# Editing an antibody against a Sphingomonas DUF6894 protein

The target, a DUF6894 domain-containing protein from Sphingomonas: MSRYHFHLSSGHETRDEEGTDLDSLQEARCYAVRMIAEVLCTSPQRYWENECYRITVADDTGLTLFMVEMNSTDAAALGPKG

The starting antibody Fv: VH: QVQLQESGPGLVAPSQSLSITCTVSGFSLTLFVVNWVRQPPGKGLEWLGMILYLSITEYNSALKSRLSISKDNSKSQVFLKMNSLHTDDTARYYCARAILFVLEYWGQGTTLTVSS VL: DIVLTQSPASLSASVGETVTITCRASGNIHGMLAWYQQKQGKSPQLLVYYADNLADGVPSRFSGSGSGTQYSLKINSLQPEDFGSYYCQHSFGLPWTFGGGTKLEIK

Predicted complex (target, then binder):
Amino acid sequence: MSRYHFHLSSGHETRDEEGTDLDSLQEARCYAVRMIAEVLCTSPQRYWENECYRITVADDTGLTLFMVEMNSTDAAALGPKG
Amino acid sequence: QVQLQESGPGLVAPSQSLSITCTVSGFSLTLFVVNWVRQPPGKGLEWLGMILYLSITEYNSALKSRLSISKDNSKSQVFLKMNSLHTDDTARYYCARAILFVLEYWGQGTTLTVSS
Amino acid sequence: DIVLTQSPASLSASVGETVTITCRASGNIHGMLAWYQQKQGKSPQLLVYYADNLADGVPSRFSGSGSGTQYSLKINSLQPEDFGSYYCQHSFGLPWTFGGGTKLEIK
């Protein structure tokens, strides 16, 4: 069991100072994906303002272990006017 | 096992404030979203709001001006505060754990009566 | 806000009967619908999530179906423990809302 910190970047940095104890790195990867999905889909108009959202997962020393990024790009069909 | 338990004042006078505590066990508040739901006597369910990862909060817009949700991850506690109580706020108040937009575990609820 | 309309508001049935409860949404909720059972004096309990997935421990006589704006909960071969209230709830965007409920009573 190790402690992982899940920092959110969406144009604004929100740091996870407390962290969470998990049994494995694969568990940490799964939670990072879930956190992105739940934040973005809770209120898309409020949270879907940028094309890139990132969870940076770090250990207790602050060493980055991995990142999960979600990127979205509007297709030309939506046009410059939106 | 996953458990949620609400505790609150029971009886409060109008215009005062409510504070209810949801104490959880069997899971970490840093990994799950907790919701507040209320049920007036003999009536249906009303979603009040949620507290997400990193203490991000969302509220039912009809009640937003009077609600505040917070948590203390180290104490395994979620707090609901509501100001300017009316008799219409008389209800059973539940906390419930959500995962991927599903309210899978509910507390037993605590009854609030707002009466002069 | 998406309004969920449950039908019927109340229903009387006998043990062994099959009943269907419906939930109509005022806008497309894309299958983001759950069903809860609430027995008298108890908290709600999850029965079905994402329209048609049974929660763990829920008997197979319960089933959910639907898409878009129209959803149903079916209870085959009613048992004495199935009497109580049933609520649908959507989680497609905020606010999350519940249907008005269906009270299922023993005939």
């Amino acid at each position: 069991m190790s402690r992982y910190h899940f920092h959110l970047s969406s144009g604004h940095e929100t740091r996870d100072e407390e962290g969470t104890d998990l049994d494995s790195l694969q568990e940490a990867r799964c939670y990072a994906v879930r956190m992105i999905a739940e934040v973005l889909c809770t209120s898309p108009q409020r949270y879907w303002e940028n094309e890139c959202y990132r969870i940076t997962v770090a250990d207790d020393t602050g060493l980055t272990l991995f990142m999960v990024e979600m990127n979205s790009t509007d297709a030309a069909a939506l046009g410059p006017k939106g | 096992q996953v458990q949620l338990q609400e505790s609150g004042p029971g009886l409060v006078a109008p215009s005062q404030s409510l504070s209810i505590t949801c104490t959880v066990s069997g899971f970490s508040l840093t990994l799950f979203v907790v919701n507040w739901v209320r049920q007036p006597p003999g009536k249906g369910l009303e979603w009040l709001g949620m507290i997400l990862y990193l203490s991000i909060t969302e509220y039912n817009s009809a009640l937003k001006s009077r609600l505040s949700i917070s948590k203390d991850n180290s104490k395994s506690q979620v707090f609901l505060k509501m100001n300017s109580l009316h008799t219409d706020d008389t209800a059973r108040y539940y906390c419930a754990r959500a995962i991927l937009f599903v309210l899978e575990y509910w507390g037993q609820g605590t009854t609030l009566t707002v009466s002069s | 806000d998406i309004v969920l309309t449950q039908s019927p508001a109340s229903l009387s049935a006998s043990v062994g009967e099959t009943v269907t409860i419906t939930c109509r949404a005022s806008g497309n909720i894309h299958g983001m619908l759950a069903w809860y059972q609430q027995k008298q004096g108890k908290s709600p309990q999850l029965l079905v999530y994402y329209a048609d997935n049974l929660a763990d421990g829920v008997p197979s006589r319960f089933s959910g179906s639907g898409s878009g704006t129209q959803y149903s909960l079916k209870i085959n071969s009613l048992q004495p423990e199935d009497f109580g209230s049933y609520y649908c709830q959507h989680s497609f965007g905020l606010p999350w809302t519940f249907g008005g409920g269906t009270k299922l009573e023993i005939k």

The target's site includes helical residues from Tyr31 to Tyr47, among them the charged Arg34, Glu38 and Arg46. Strands contribute Phe6, Leu8, Thr20 and Leu22, and a loop carries the acidic Asp16 and Glu18.

Antibody residues are marked heavy or light and numbered sequentially along each chain. Each design is made from, and compared with, the best so far, called the reference. Every structure and outcome here is a computer model's estimate, not a laboratory measurement.

## Design 1

What happens on changing heavy threonine 30 to histidine and heavy phenylalanine 32 to tyrosine?

Prediction: Predicted affinity increases, and this design becomes the reference. Heavy Thr30 hydrogen-bonds to target Thr20, whereas the histidine bonds to target Asp16 and lies against Gly19 and Thr20. Heavy position 32 only grazes the target with either ring. The histidine's longer reach may explain the gain, though the edits are not tested separately.

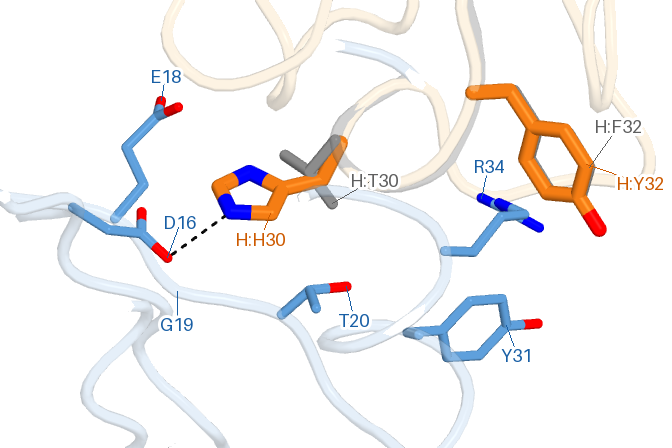
Heavy threonine 30 to histidine and phenylalanine 32 to tyrosine near target Asp16, Thr20 and Arg34, with old side chains gray, new ones orange and target residues blue. Dashes in these pictures mark polar contacts in a single prediction; only those that persist from model to model count as bonds in the text.

## Design 2

What comes of heavy leucine 100 to glutamate with heavy phenylalanine 101 to methionine?

Prediction: The predicted effect is strongly negative. In the starting structure, heavy Leu100 and Phe101 cover the target helix around Arg34, Glu38 and Cys41. The variant cannot be placed reliably, so its contacts are unknown. Repulsion between the new glutamate and target Glu38 is one possible cause.

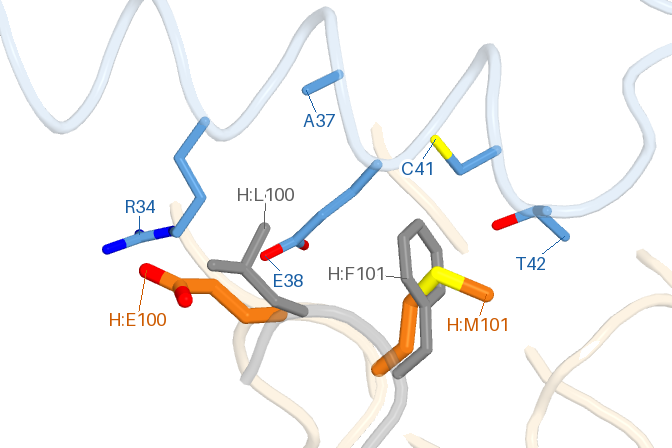
Heavy leucine 100 to glutamate and phenylalanine 101 to methionine, with target Arg34, Glu38 and Cys41.

## Design 3

How does heavy leucine 31 to methionine fare alongside light glycine 93 to threonine?

Prediction: This is a poorer predicted binder. Like the leucine, heavy Met31 touches target Thr20 and Tyr31 and bonds through its backbone to Arg34. Light position 93 loses a faint contact with target Thr42. These small differences do not clearly explain the decline.

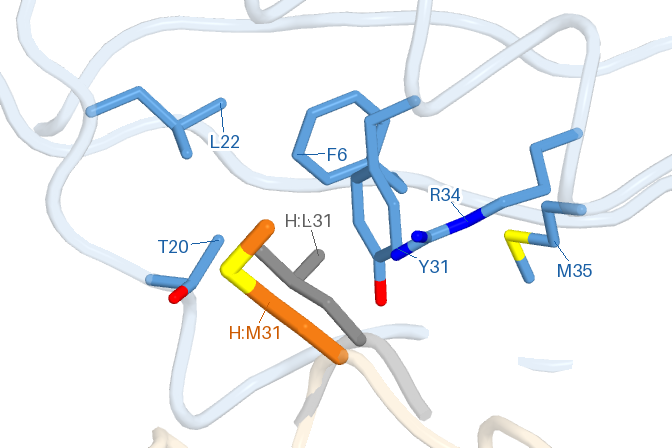
Heavy leucine 31 to methionine among target Thr20, Leu22, Tyr31 and Arg34.

## Design 4

What follows from heavy tyrosine 53 to histidine and light glycine 31 to serine?

Prediction: Predicted affinity rises sharply, and both edits pass into the new reference. In the previous reference, heavy Tyr53 rests on target Met35. Histidine keeps that contact while also packing against and hydrogen-bonding to target Tyr31 and Glu38. Nearby, heavy His30 gains a backbone bond to target Tyr31, and heavy Leu31 reaches target Leu22.

A compact ring able to donate and accept hydrogen bonds seems well suited here. Light position 31 has no lasting target contact before or after, although its contribution cannot be excluded.

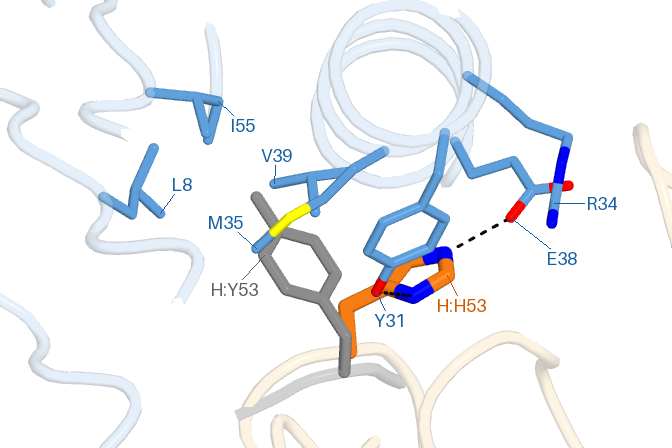
Heavy tyrosine 53 to histidine beside target Tyr31, Met35 and Glu38.

## Design 5

What is the effect of heavy leucine 31 to phenylalanine plus heavy phenylalanine 101 to methionine?

Prediction: The pair is expected to hurt greatly. Heavy Phe31 adds contacts with target Phe6 and Met35, but heavy His30 and His53 lose their bonds to target Tyr31, and heavy Ser28 loses its bond to target Thr20. Heavy Met101 keeps target Cys41 but leaves Glu38. The larger ring at heavy position 31 may displace its neighbours.

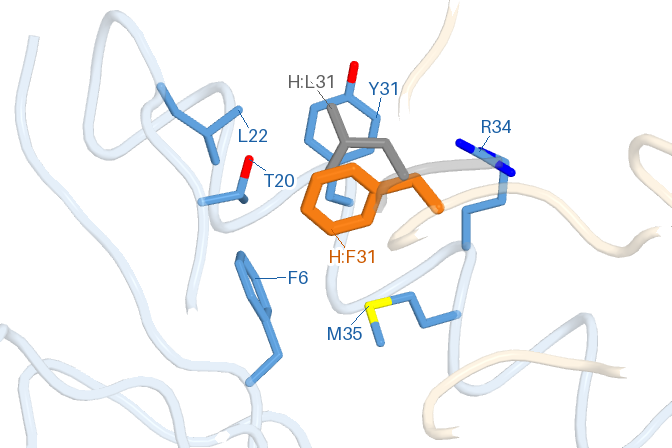
Heavy leucine 31 to phenylalanine, with target Phe6, Tyr31 and Met35.

## Design 6

What about heavy histidine 30 to threonine and heavy phenylalanine 101 to glycine?

Prediction: Predicted affinity falls steeply. Heavy His30 engages target Asp16, Gly19, Thr20 and Tyr31, while threonine offers only a hydrogen bond to Thr20. Heavy Gly101, lacking a side chain, gives up the packing against target Glu38 and Cys41. Both losses probably matter.

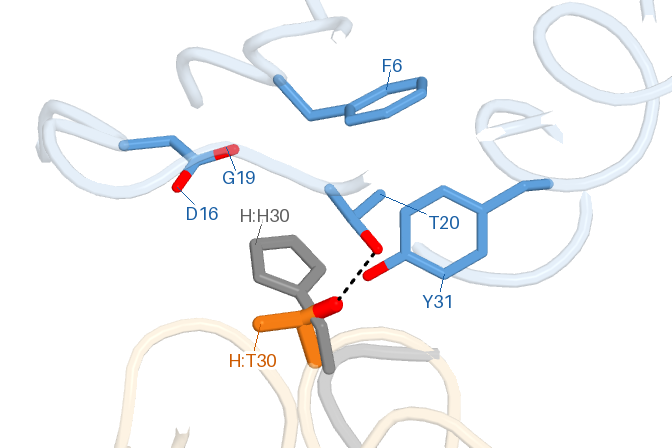
Heavy histidine 30 to threonine near target Asp16, Gly19 and Thr20.

## Design 7

How does the antibody respond to heavy histidine 30 to leucine and heavy tyrosine 32 to glutamate?

Prediction: It becomes a far poorer predicted binder. No dependable arrangement of the complex emerges. Leucine cannot reproduce the side-chain bond from heavy His30 to target Asp16, which may contribute. The role of the new charge, where heavy Tyr32 only brushes target Arg34, is unclear.

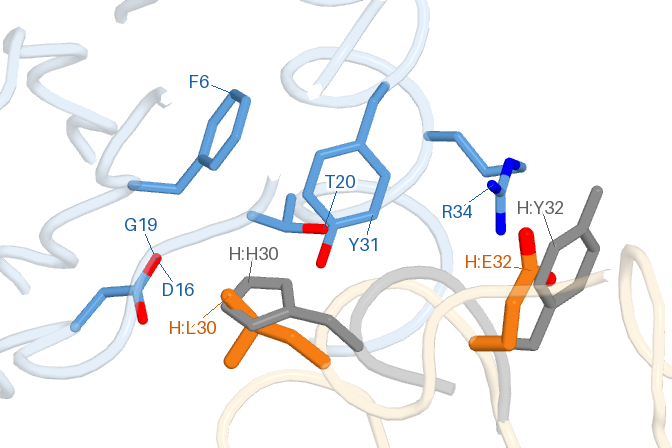
Heavy histidine 30 to leucine and tyrosine 32 to glutamate, laid onto the reference pose near target Asp16, Thr20 and Arg34.

## Design 8

What do heavy glutamate 58 to tyrosine and heavy phenylalanine 101 to valine do together?

Prediction: Predicted affinity decreases greatly. Heavy Glu58 forms a salt bridge with target Arg46 and a hydrogen bond to Tyr47. Tyrosine bonds to target Arg46 and touches Thr42, but supplies no opposite charge. Heavy Val101 retains target Cys41 and loses Glu38. The missing charge pair and reduced helix coverage are both plausible causes.

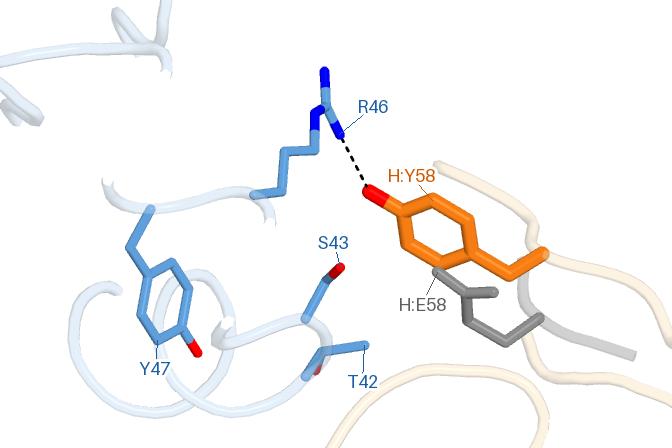
Heavy glutamate 58 to tyrosine beside target Thr42, Arg46 and Tyr47.

## Design 9

What results from heavy valine 33 to leucine with heavy leucine 100 to valine?

Prediction: The predicted effect is negative. Heavy Leu33 presses against target Glu38, which the original valine scarcely reaches. Heavy Val100 preserves the packing against target Arg34 and the backbone bond to Glu38. The contacts leave this outcome unexplained.

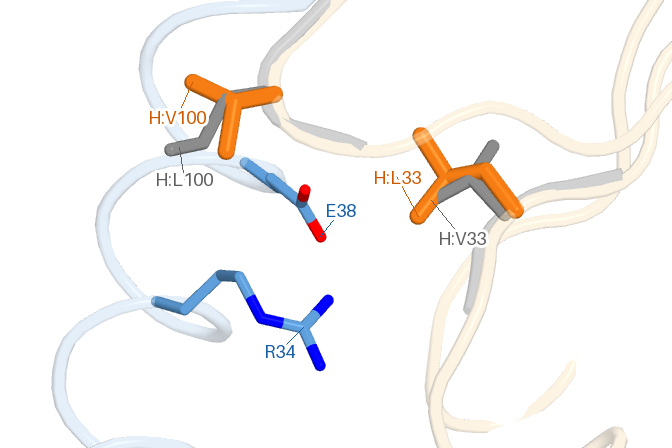
Heavy leucine 100 to valine and valine 33 to leucine, with target Arg34 and Glu38.

## Design 10

Where do heavy serine 28 to threonine and heavy histidine 30 to glutamine lead?

Prediction: Predicted affinity is essentially unchanged, and the reference stays. Heavy position 28 loses its hydrogen bond to target Thr20. Heavy Gln30 bonds to the backbone of target Gly19 instead of to Asp16, while keeping the Thr20 packing and its own backbone bond to target Tyr31. Another long polar side chain can apparently stand in for histidine.

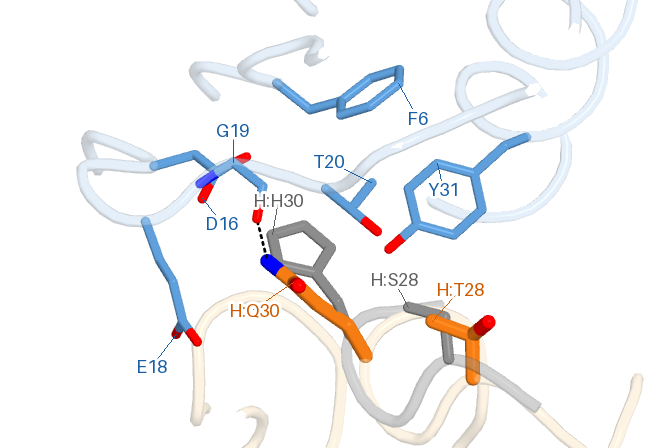
Heavy histidine 30 to glutamine and serine 28 to threonine near target Asp16, Gly19 and Thr20.

## Design 11

What if the edits are heavy histidine 30 to serine and heavy isoleucine 99 to valine?

Prediction: They are expected to hurt. Heavy Ser30 bonds to target Thr20 and keeps the backbone bond to Tyr31, but no longer meets Asp16 or Gly19. Heavy Val99 only skims target Arg34, where isoleucine packs against it. Both replacements may simply be too short.

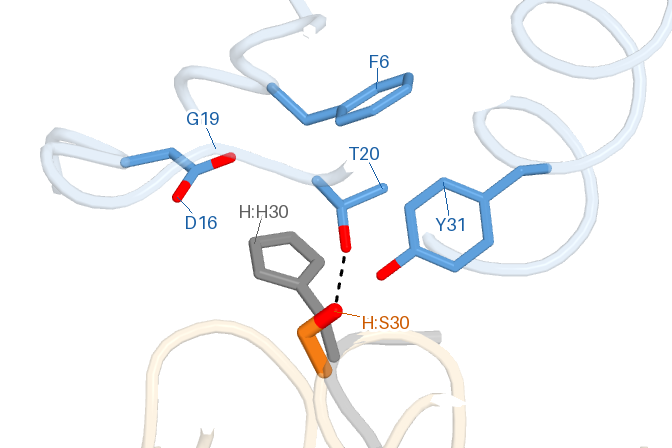
Heavy histidine 30 to serine, with target Asp16, Thr20 and Tyr31.

## Design 12

How do heavy leucine 54 to isoleucine and heavy leucine 100 to glutamate turn out?

Prediction: There is a large fall in predicted affinity. In the reference, heavy Leu54 nestles among target Leu8, Thr14, Asp16 and Met35, and heavy Leu100 lies against target Arg34 with its backbone bonded to Glu38. The variant's placement is too uncertain to interpret. As in design 2, an acid near target Glu38 is a suspect.

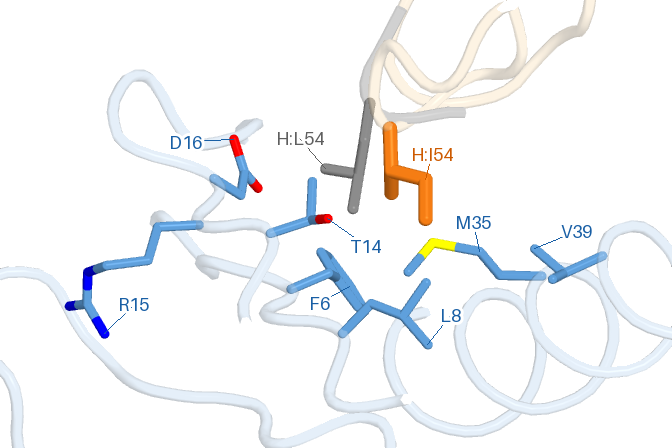
Heavy leucine 54 to isoleucine among target Leu8, Thr14, Asp16 and Met35.

## Design 13

What happens with heavy leucine 54 to valine and heavy leucine 100 to aspartate?

Prediction: The predicted effect is severely negative. The same leucines are replaced, and no trustworthy pose results. Every design with an acid at heavy position 100 behaves this way, suggesting that target Arg34 does not compensate for the nearby Glu38. Each carries a second edit, however, and valine may also fit the patch around target Leu8 poorly.

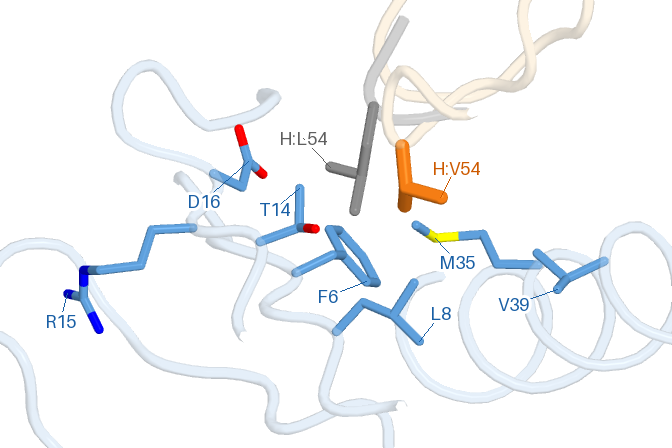
Heavy leucine 54 to valine beside target Leu8, Thr14 and Met35.

## Design 14

What is the outcome of heavy histidine 30 to threonine with heavy glutamate 104 to aspartate?

Prediction: Predicted affinity decreases. Heavy Thr30 bonds to and packs against target Thr20 and retains the backbone bond to Tyr31, but loses Asp16 and Gly19. Neither acid at heavy position 104 makes a stable target contact, so losing the histidine is the likelier cause, though it is not isolated.

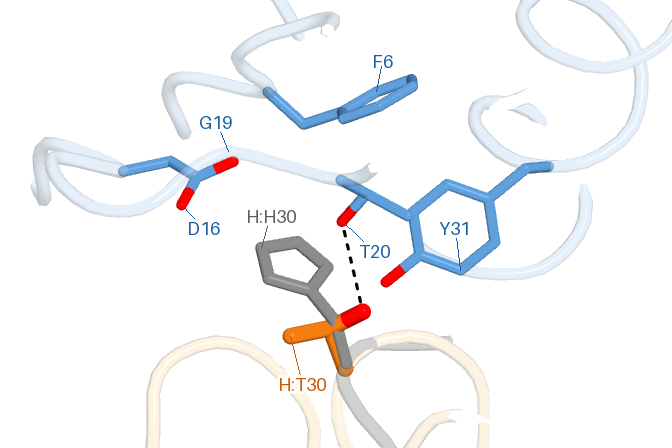
Heavy histidine 30 to threonine, with target Asp16, Gly19, Thr20 and Tyr31.

## Design 15

How does heavy leucine 31 to phenylalanine combine with heavy phenylalanine 101 to tyrosine?

Prediction: The result is a much poorer predicted binder. Heavy Tyr101 keeps target Glu38 and Cys41 and adds a bond to the Ala37 backbone. Heavy Phe31 reaches target Phe6 and Met35, while the same hydrogen bonds to target Thr20 and Tyr31 vanish as in design 5. The repeated pattern suggests that this ring's extra packing comes at the cost of neighbouring bonds.

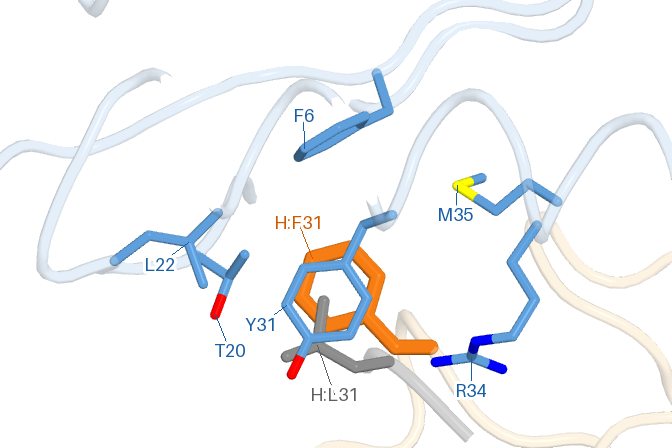
Heavy leucine 31 to phenylalanine among target Phe6, Thr20, Tyr31 and Met35.

## Design 16

What comes of heavy methionine 50 to leucine and heavy leucine 52 to tryptophan?

Prediction: These edits are expected to hurt badly. Heavy Met50 and Leu52 both rest against target Thr42 in the reference, and the variant finds no convincing position on the target. Tryptophan may be too bulky here, but there are no new contacts to confirm it.

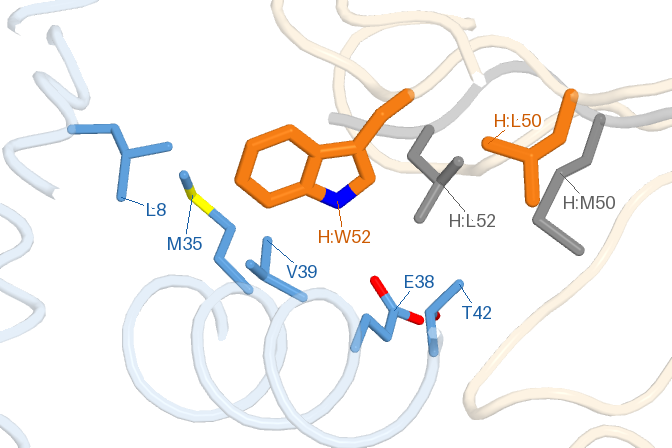
Heavy leucine 52 to tryptophan and methionine 50 to leucine near target Glu38, Val39 and Thr42.

## The final design

The best overall is design 4: VH: QVQLQESGPGLVAPSQSLSITCTVSGFSLHLYVVNWVRQPPGKGLEWLGMILHLSITEYNSALKSRLSISKDNSKSQVFLKMNSLHTDDTARYYCARAILFVLEYWGQGTTLTVSS VL: DIVLTQSPASLSASVGETVTITCRASGNIHSMLAWYQQKQGKSPQLLVYYADNLADGVPSRFSGSGSGTQYSLKINSLQPEDFGSYYCQHSFGLPWTFGGGTKLEIK

It carries heavy threonine 30 to histidine, heavy phenylalanine 32 to tyrosine, heavy tyrosine 53 to histidine and light glycine 31 to serine. It is a far better predicted binder than the starting antibody, and its interface is modelled with moderate confidence.

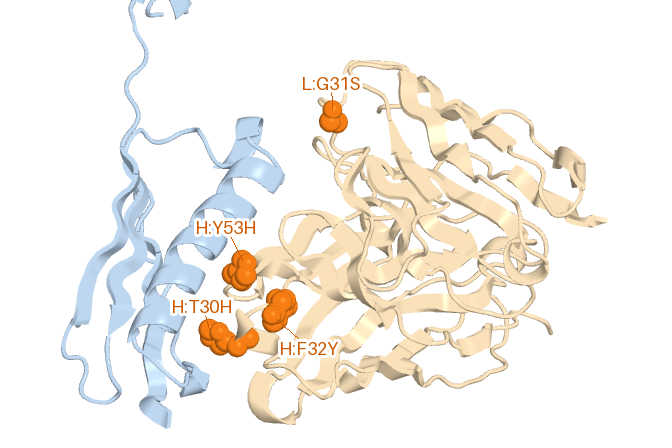
The whole final complex, with the target pale blue, the antibody pale orange and side chains that differ from the start as orange spheres.

## What does this target want from a binder?

The predictions favor an interface carried mostly by the heavy chain, although paired edits make each single-position preference an inference. Heavy position 30 suits a long polar side chain, histidine or glutamine, that reaches the target loop around Asp16 and Gly19. At heavy position 53, histidine links target Tyr31 and Glu38, while glutamate at heavy position 58 complements target Arg46.

Around these bonds, the predictions favor hydrophobic side chains of fitting size: heavy Leu31 against target Leu22 and Tyr31, heavy Leu54 by target Leu8 and Met35, and heavy Met50 and Leu52 on target Thr42. Heavy Ile99, Leu100 and Phe101 cover the target helix from Arg34 to Cys41.

They argue against acids at heavy position 100, short or nonpolar residues at heavy 30, smaller residues at heavy 101, and large rings at heavy 31 or 52. Added packing is not expected to help when it displaces the hydrogen bonds to target Thr20 and Tyr31.